Researcher: What surface does this minibinder cover on its target, the bacterial O-demethylpuromycin-O-methyltransferase?

Target sequence: MDDTPHAASTLAPTAAPQEPPPHVTLIQMATAAWVSRLVYAAARLDLADHLAPGPRSAEDLAVPLGLHAPSLHRFMRCLASLGVLAEQAGQRFALTALGEALKTGAPGSARATILTIGSPWFAGAFDDIAYSLQTGRTAFEKAQGVPLFDYLGRHPDEASLFSETMVGFHGREPPAVAEAYDFSTFGTVVDVGGATGNLIAAILARHEGPRGILFDRPHVVADAPALLAERRVQARVAIEAGDFFETVPAGGDAYVLSHVIHDWSEEQCLTILRHVRKAMQPDGRLLLVEMVLPAGDTPHPGKVLDMVMLVLPGGQERTEEEYRQLLAKAGFRLTRVIPTSSDVSIVEATPGT

Starting binder: MKYSREDYRRMFRSFMYGALLLANAERVLRRLLDSDDEDDVEEDRRLLRSFLNYMSKEELKAMVRRYEKKNGGNSEKFEEFLRELDDDDDD

Here is the predicted structure of the unmutated complex.
């Protein structure tokens, strides 16, 4: 309940706002789930698209949507109270600027994101987060019987929904990584798990000295020759197919693992890292290209992302100290964490004594 | 499938991080405004630049300016960020 500040006329405007009591804050967090479901329902109904031509009443929309008109009116009234719609004369509702962001294909549209997060396979896995907390295994695989990316392969409609959102999300990371670290001192840079070679290509394009080895599974590197030729670095990159759980190419001066470590369990990570340790030159460098979480209680979206990873695809996000401990178990000494202009940092390590 | 399994894994993670970053936009802006530590300010600027992976430069500038206006007008930290963002443009 707000108070009129008459008695506090000397109160400085820059004073921190009074926070709600803790129980109020927690209840607000919990009831946000109701708002999330309402916004999901609006997206599922394509409500914003039906309102794009202009203001409409629930009676206008009930027939094409196959809905109960009085309930739809109550729903639209609720969305208006949330700022998604604006009520007008004649019980009509119009889109607000916020509501425009629910339209299919609108610039900056949130529709695909809302539909993905609210989908039965995504939200349902989160309903059983306790399983993941008890076991360290994904609630998704428990619910669906298969790992997430096998499921998405079997359900192309679900996969296309979030991949449509990511059209145009392209590797700002490879140039950012190549810029943030001086690779020019290495003779050979090994890109372990480097997929089609975007990162090694960016490194070699920026640094004239090194040669590259691109290492990944046979079917993964199949498209690498085309990418490397397009980037005009094909003469400097050897493509080697294999399984980093079995071996990695020997004799490299720098070993780069981009988005590899966060995918695997600690035991699996140690297997990979021990192969790298054995394969590298004595004065070599290990470079992990990963998001590095801030220490302590500092808010960061990656800390919630880590919970998404636990529940759905598996894997984890780590702090610098967690990386230090993991690396030490594999015979490496973490030397630096180097920020890039992207979401990732470079975790640099050397062989330990 | 149009992309490899590894591509979809990276896309999923990036997609989820982007959703979480956007959901926390006001907290990111508040932290940048309130931070007194030079290292924290630089971290917060880097986090704010991450929005360019998920929105246009014009959208980011508009978001910053809208937040600045809501919170009592010009902030030197935000104006410095906006200048840096403009300086990244090709001349």
């Amino acid at each position: 309940m707000d108070d009129t500040p008459h008695a506090a006329s000397t109160l400085a405007p820059t004073a921190a706002p009074q926070e709600p009591p803790p129980h109020v804050t927690l209840i607000q967090m919990a009831t946000a789930a109701w708002v999330s479901r309402l916004v999901y329902a609006a997206a599922r109904l394509d409500l914003a698209d039906h309102l794009a031509p202009g203001p409409r009443s629930a009676e206008d929309l009930a027939v094409p949507l196959g809905l109960h008109a009085p309930s739809l009116h109550r729903f639209m009234r609720c969305l208006a109270s949330l700022g998604v719609l604006a009520e007008q004369a004649g019980q009509r509702f119009a889109l607000t600027a916020l509501g425009e962001a629910l339209k299919t294909g609108a610039p900056g549209s949130a529709r695909a994101t809302i539909l993905t997060i609210g989908s039965p396979w995504f939200a349902g896995a989160f309903d059983d987060i306790a399983y993941s907390l008890q076991t360290g295994r994904t609630a998704f695989e428990k619910a669906q019987g298969v790992p997430l990316f096998d499921y998405l392969g079997r359900h192309p409609d679900e996969a296309s929904l979030f991949s449509e959102t990511m059209v145009g999300f392209h590797g700002r990371e490879p140039p950012a990584v190549a810029e943030a670290y001086d690779f020019s001192t290495f003779g050979t840079v090994v890109d372990v798990g480097g997929a089609t070679g975007n990162l090694i290509a960016a490194i070699l394009a920026r640094h004239e000295g090194p040669r590259g080895i691109l290492f990944d599974r046979p079917h993964v590197v199949a498209d690498a020759p085309a990418l490397l030729a397009e980037r005009r670095v094909q003469a400097r990159v050897a493509i080697e197919a294999g399984d980093f759980f079995e071996t990695v190419p020997a004799g490299g001066d720098a070993y780069v693992l981009s988005h590899v470590i966060h995918d695997w369990s600690e035991e699996q990570c140690l297997t990979i890292l021990r192969h790298v340790r054995k394969a590298m030159q004595p004065d070599g460098r290990l470079l992990l290209v990963e998001m590095v979480l801030p220490a302590g209680d500092t808010p960061h979206p990656g800390k919630v992302l880590d919970m998404v990873m636990l529940v759905l695809p598996g894997g984890q996000e780590r702090t610098e100290e967690e990386y230090r401990q993991l690396l030490a178990k594999a015979g490496f000494r973490l030397t630096r964490v180097i920020p890039t202009s992207s979401d990732v940092s470079i975790v640099e390590a050397t062989p330990g004594t | 499938m149009k992309y490899s399994r590894e591509d979809y894994r990276r896309m999923f993670r990036s997609f989820m991080y982007g959703a979480l970053l956007l959901a926390n936009a006001e907290r990111v802006l508040r932290r940048l405004l309130d931070s007194d530590d030079e290292d924290d300010v630089e971290e917060d600027r880097r986090l704010l630049r991450s929005f360019l992976n998920y929105m246009s430069k014009e959208e980011l500038k508009a978001m910053v300016r809208r937040y600045e206006k809501k919170n009592g007008g010009n902030s030197e930290k935000f104006e410095e960020f906006l200048r840096e963002l403009d300086d990244d443009d090709d001349d």

Modeller: It covers a largely helical, hydrophobic surface bordered by loops and charged side chains. The binder's first helix lies across target F122, F149, F162 and L305, while its second reaches target F169, P301 and D343. Every structure and every effect on binding here is a computed prediction, with nothing measured.

Researcher: The first round makes L20->I + E43->M, in the first and second helices. What happens?

Modeller: The modelled interface improves, and this becomes the incumbent, the best design so far and the basis for further edits. Binder I20 keeps leucine's contacts with target V304 and L305 and adds P301. Binder E43 has no steady partner, whereas methionine reaches target P294 and H300. Extra nonpolar contact plausibly helps, though either edit could be responsible.

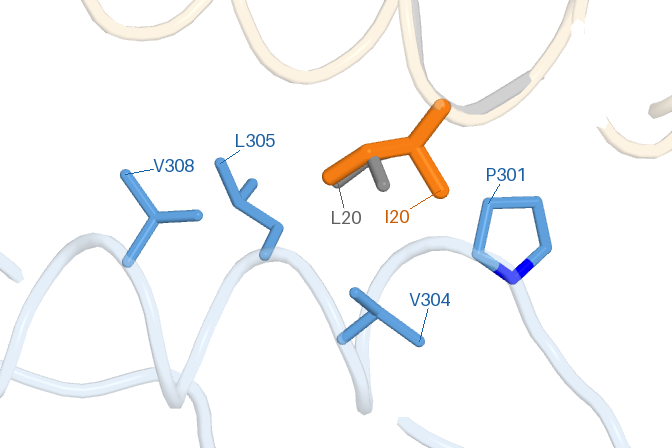
L20->I beside target P301, V304, L305 and V308, with the old side chain gray, the new one orange and target residues blue. Throughout, dashed lines are the polar contacts of just the one model drawn; the text counts only contacts that most of the models share.

Researcher: And M16->I + N53->D, again one in each helix?

Modeller: Predicted affinity rises, and both edits join the incumbent. Binder I16 retains target F122 and V308 and adds L305. Binder N53 only grazes target R172, but aspartate forms a salt bridge with it, despite the like charge of target D343 nearby. The hydrophobic fit, the charge pairing or both may account for the gain.

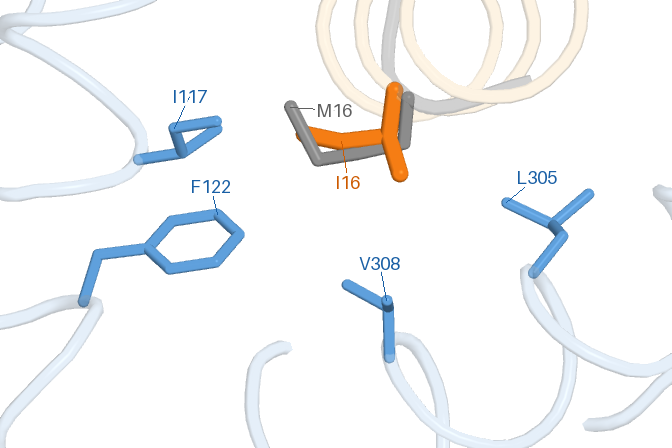
M16->I among target I117, F122, L305 and V308.

Researcher: What does I20->A do by itself?

Modeller: The design is predicted to bind worse, so I20 stays. Alanine still meets target P301 and V304 but loses L305, which both leucine and isoleucine reach. This hydrophobic patch seems to need more than a methyl group.

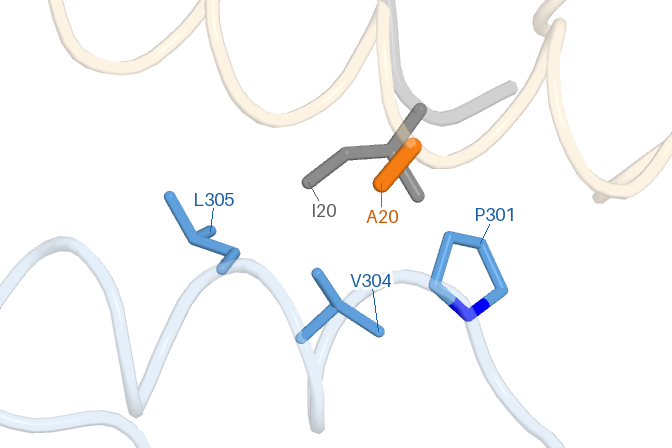
I20->A with target P301, V304 and L305.

Researcher: How does R13->K + M43->G fare?

Modeller: Predicted affinity falls sharply, and the incumbent stands. In the first helix, lysine preserves arginine's salt bridge with target E317 and adds a hydrogen bond to target H262. Glycine gives up methionine's contacts with target P294, T298 and H300, and tends to destabilize helices. That makes glycine the likelier cause, but the round does not separate them.

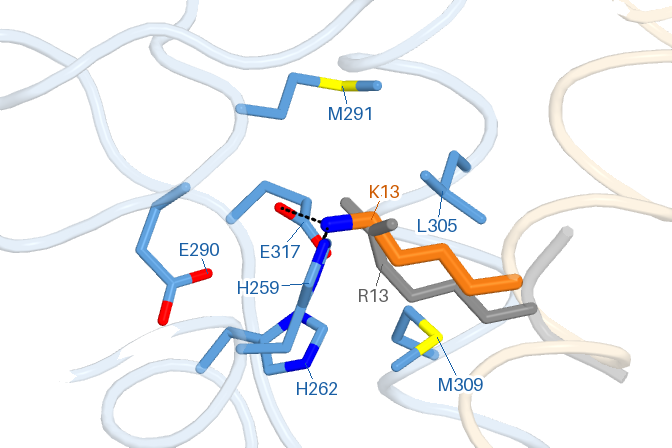
R13->K near target H262, M291, L305 and E317.

Researcher: What about E26->S + Y67->L, in the first and third helices?

Modeller: Predicted binding is essentially unchanged, and neither edit is kept. These positions make no steady target contact before or after, which fits the outcome. The salt bridge from binder R9 to target D263 disappears without an evident net cost.

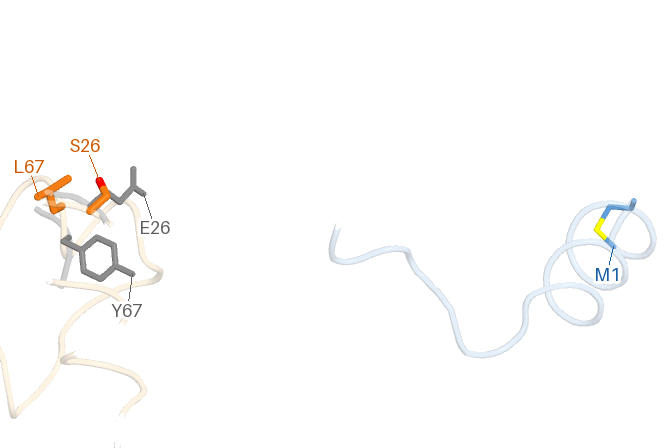
E26->S + Y67->L, drawn with the target's M1.

Researcher: What comes of M1->I + Y17->L, at the binder's tip and in its first helix?

Modeller: The modelled interface deteriorates, so the pair is dropped. Isoleucine loses methionine's contact with target G153. Leucine keeps target M291 and P301 but lacks tyrosine's reach to L305 and D343. Both edits reduce coverage, and either could matter.

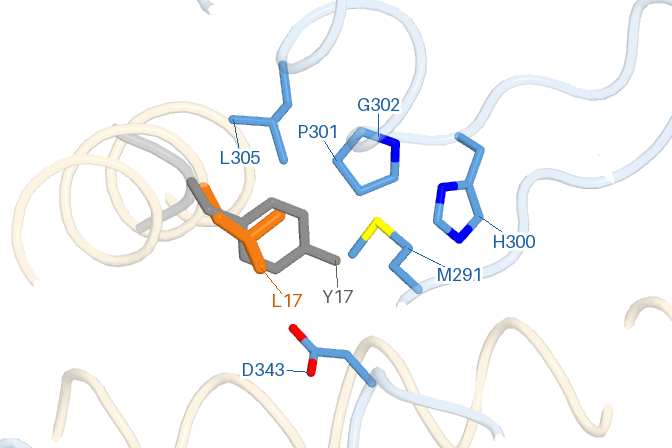
Y17->L beside target M291, P301, L305 and D343.

Researcher: How about D7->E, early in the first helix?

Modeller: It is predicted to bind better and becomes the incumbent. Neither side chain touches the target steadily, so contacts do not explain this. Glutamate generally suits a helix better than aspartate, which is one possible reason.

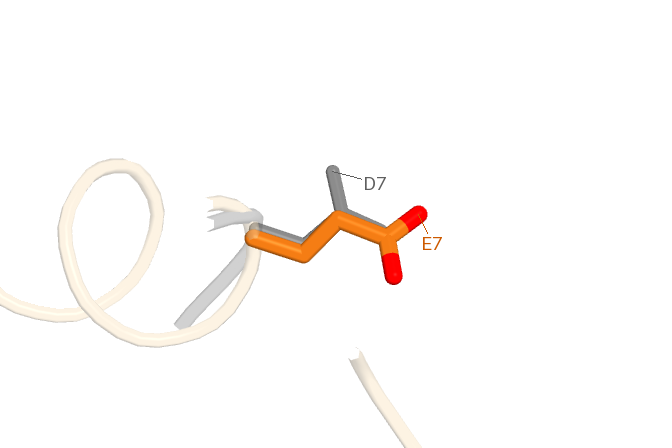
D7->E, with no target residue close enough to draw.

Researcher: What follows from F15->L + Y54->R, in the first and second helices?

Modeller: The design is predicted to bind far worse and is set aside. Leucine keeps phenylalanine's contacts with target T113, T116, F162 and T165 but loses M166. Arginine trades tyrosine's packing against target F169 for a salt bridge with target D343. The new charge pair apparently cannot offset the lost aromatic packing, though each edit's share is unknown.

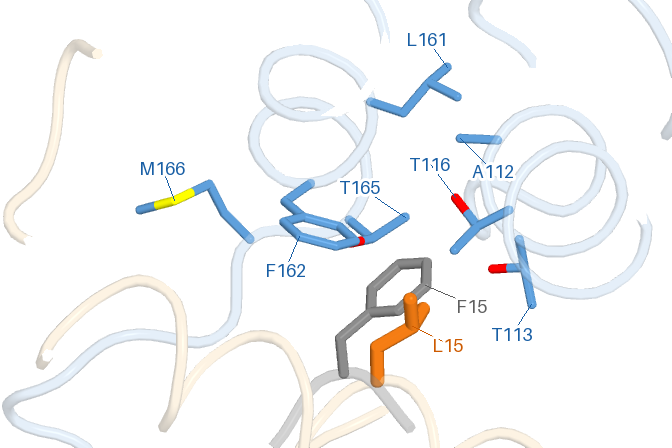
F15->L among target T113, T116, F162, T165 and M166.

Researcher: And S4->N + E6->K, where the opening loop enters the first helix?

Modeller: Predicted affinity falls, leaving the incumbent in place. Binder S4 and E6 only brush the target around H219. Asparagine stays marginal, while lysine gains a salt bridge with target D216 and a hydrogen bond to the backbone of target G193. These added contacts do not explain the decline.

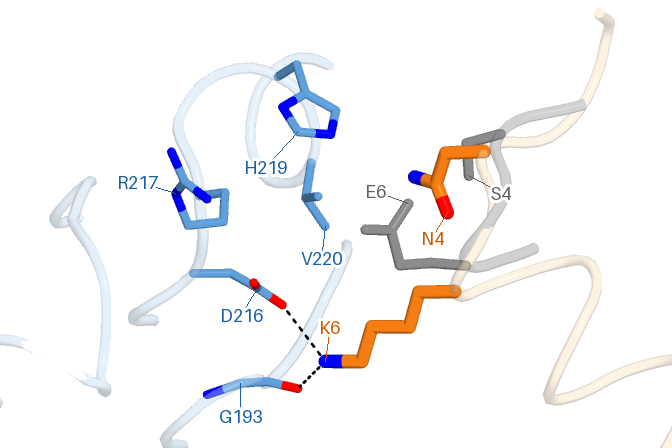
S4->N + E6->K near target G193, D216, H219 and V220.

Researcher: What does the round with R5->I + F12->H, both in the first helix, show?

Modeller: The modelled interface deteriorates severely, and the edits are discarded. The binder cannot be placed reliably, so its new contacts are unknown. In the incumbent, R5 rests against target F149, and F12 fills a pocket including target W121, F122, L148, F149 and F162. The more polar histidine probably suits that pocket poorly, but losing R5 may contribute.

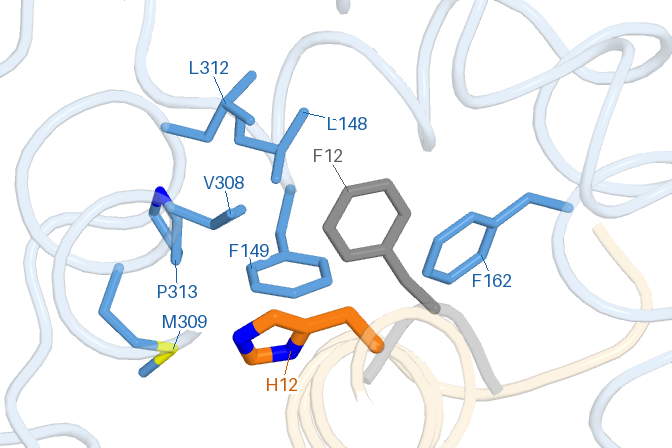
F12->H with target L148, F149, F162, M309 and P313.

Researcher: What is the effect of I20->S + R49->Q?

Modeller: Predicted affinity falls steeply, and neither edit carries forward. Serine, like alanine, loses target L305, and it also puts a hydroxyl on a nonpolar patch. In the second helix, glutamine removes both a like-charge approach and a contact with target R172, and only skims target S341. The result fits a need for hydrophobic bulk at position 20 without isolating it.

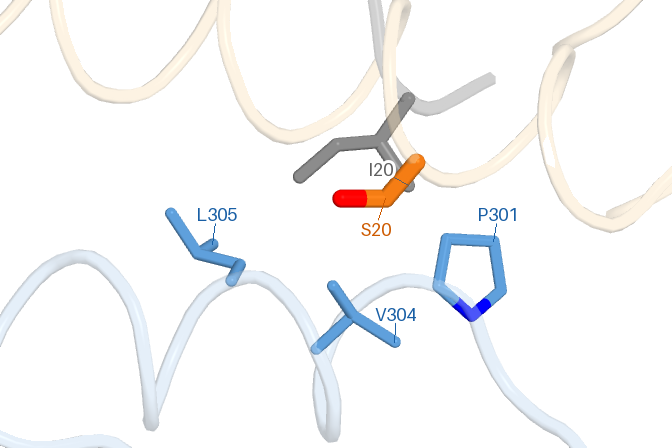
I20->S beside target P301, V304 and L305.

Researcher: What about S4->N alone?

Modeller: It is predicted to bind worse, so serine remains. Either residue just grazes target H219, and the contacts offer no clear cause. This edit may therefore account for the earlier decline alongside E6->K, whose own effect remains open.

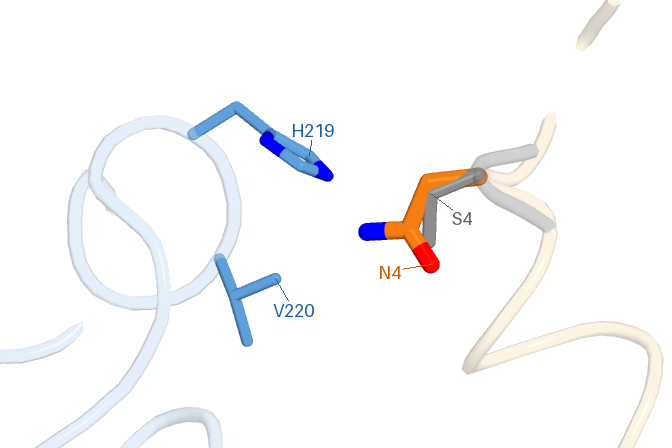
S4->N near target H219 and V220.

Researcher: And E6->K + R13->G?

Modeller: The modelled interface deteriorates greatly, and the incumbent holds. Lysine exchanges glutamate's faint contacts for hydrogen bonds to the target backbone at G193 and S258. Glycine loses arginine's salt bridge with target E317 and its contact with H262, and hardly reaches L305. That loss, plus a more flexible helix, is a plausible cause, although neither edit appears alone.

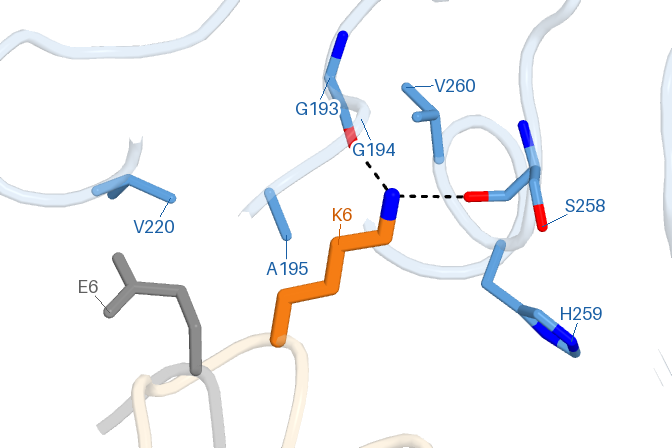
E6->K with target G193, V220, S258 and H259.

Researcher: How does R5->Y + F12->W turn out?

Modeller: Predicted affinity stays about level, so the incumbent is retained. Tyrosine keeps target F149 and adds hydrogen bonds to target D150. Tryptophan occupies the same pocket as phenylalanine, trading target W121 and M309 for V308 and L312. The pocket seems to tolerate a larger hydrophobic ring, at least alongside binder Y5.

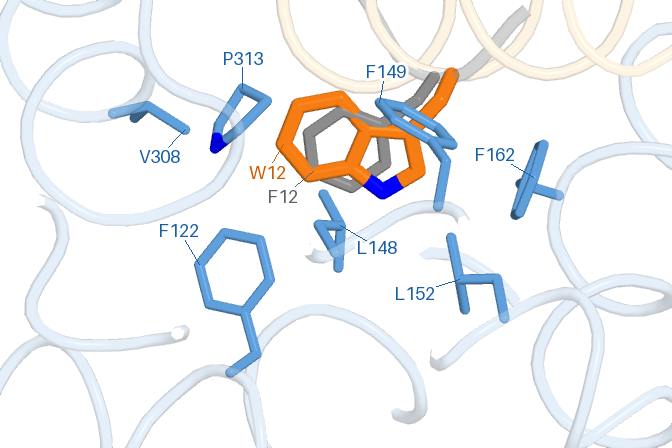
F12->W among target F122, L148, F149, F162, V308 and P313.

Researcher: Which design is best overall?

Modeller: The one carrying D7->E + M16->I + L20->I + E43->M + N53->D. It is predicted to bind far better than the start, and its interface is modelled with confidence.

Final binder: MKYSREEYRRMFRSFIYGAILLANAERVLRRLLDSDDEDDVEMDRRLLRSFLDYMSKEELKAMVRRYEKKNGGNSEKFEEFLRELDDDDDD

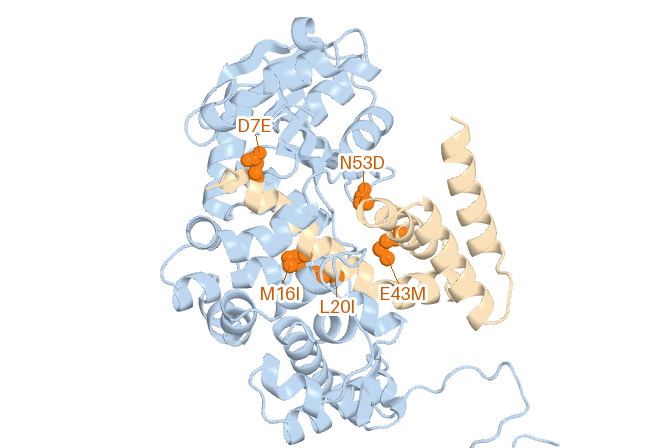
The whole final complex, with the target pale blue, the binder pale orange and side chains that differ from the start as orange spheres.

Researcher: What does this target want from a binder?

Modeller: The predictions favor a first helix with a substantial hydrophobic face. That means a hydrophobic aromatic at binder position 12 for the pocket around target F149 and F162, phenylalanine at 15 reaching target M166, and tyrosine at 17 with isoleucines at 16 and 20 around target L305. Beside this face, binder R13 pairs with target E317. On the second helix, they favor methionine at 43 against target P294 and H300, aspartate at 53 facing target R172, and tyrosine at 54 against target F169.

Most of these preferences come from paired edits. Only isoleucine over alanine at 20, glutamate over aspartate at 7 and serine over asparagine at 4 rest on single changes. With that caution, the predictions argue against small or polar residues at 20, histidine at 12, glycine at 13 or 43, and giving up the rings at 15, 17 and 54. They also suggest that a new salt bridge or hydrogen bond is no assurance of a better design, especially when existing packing is lost.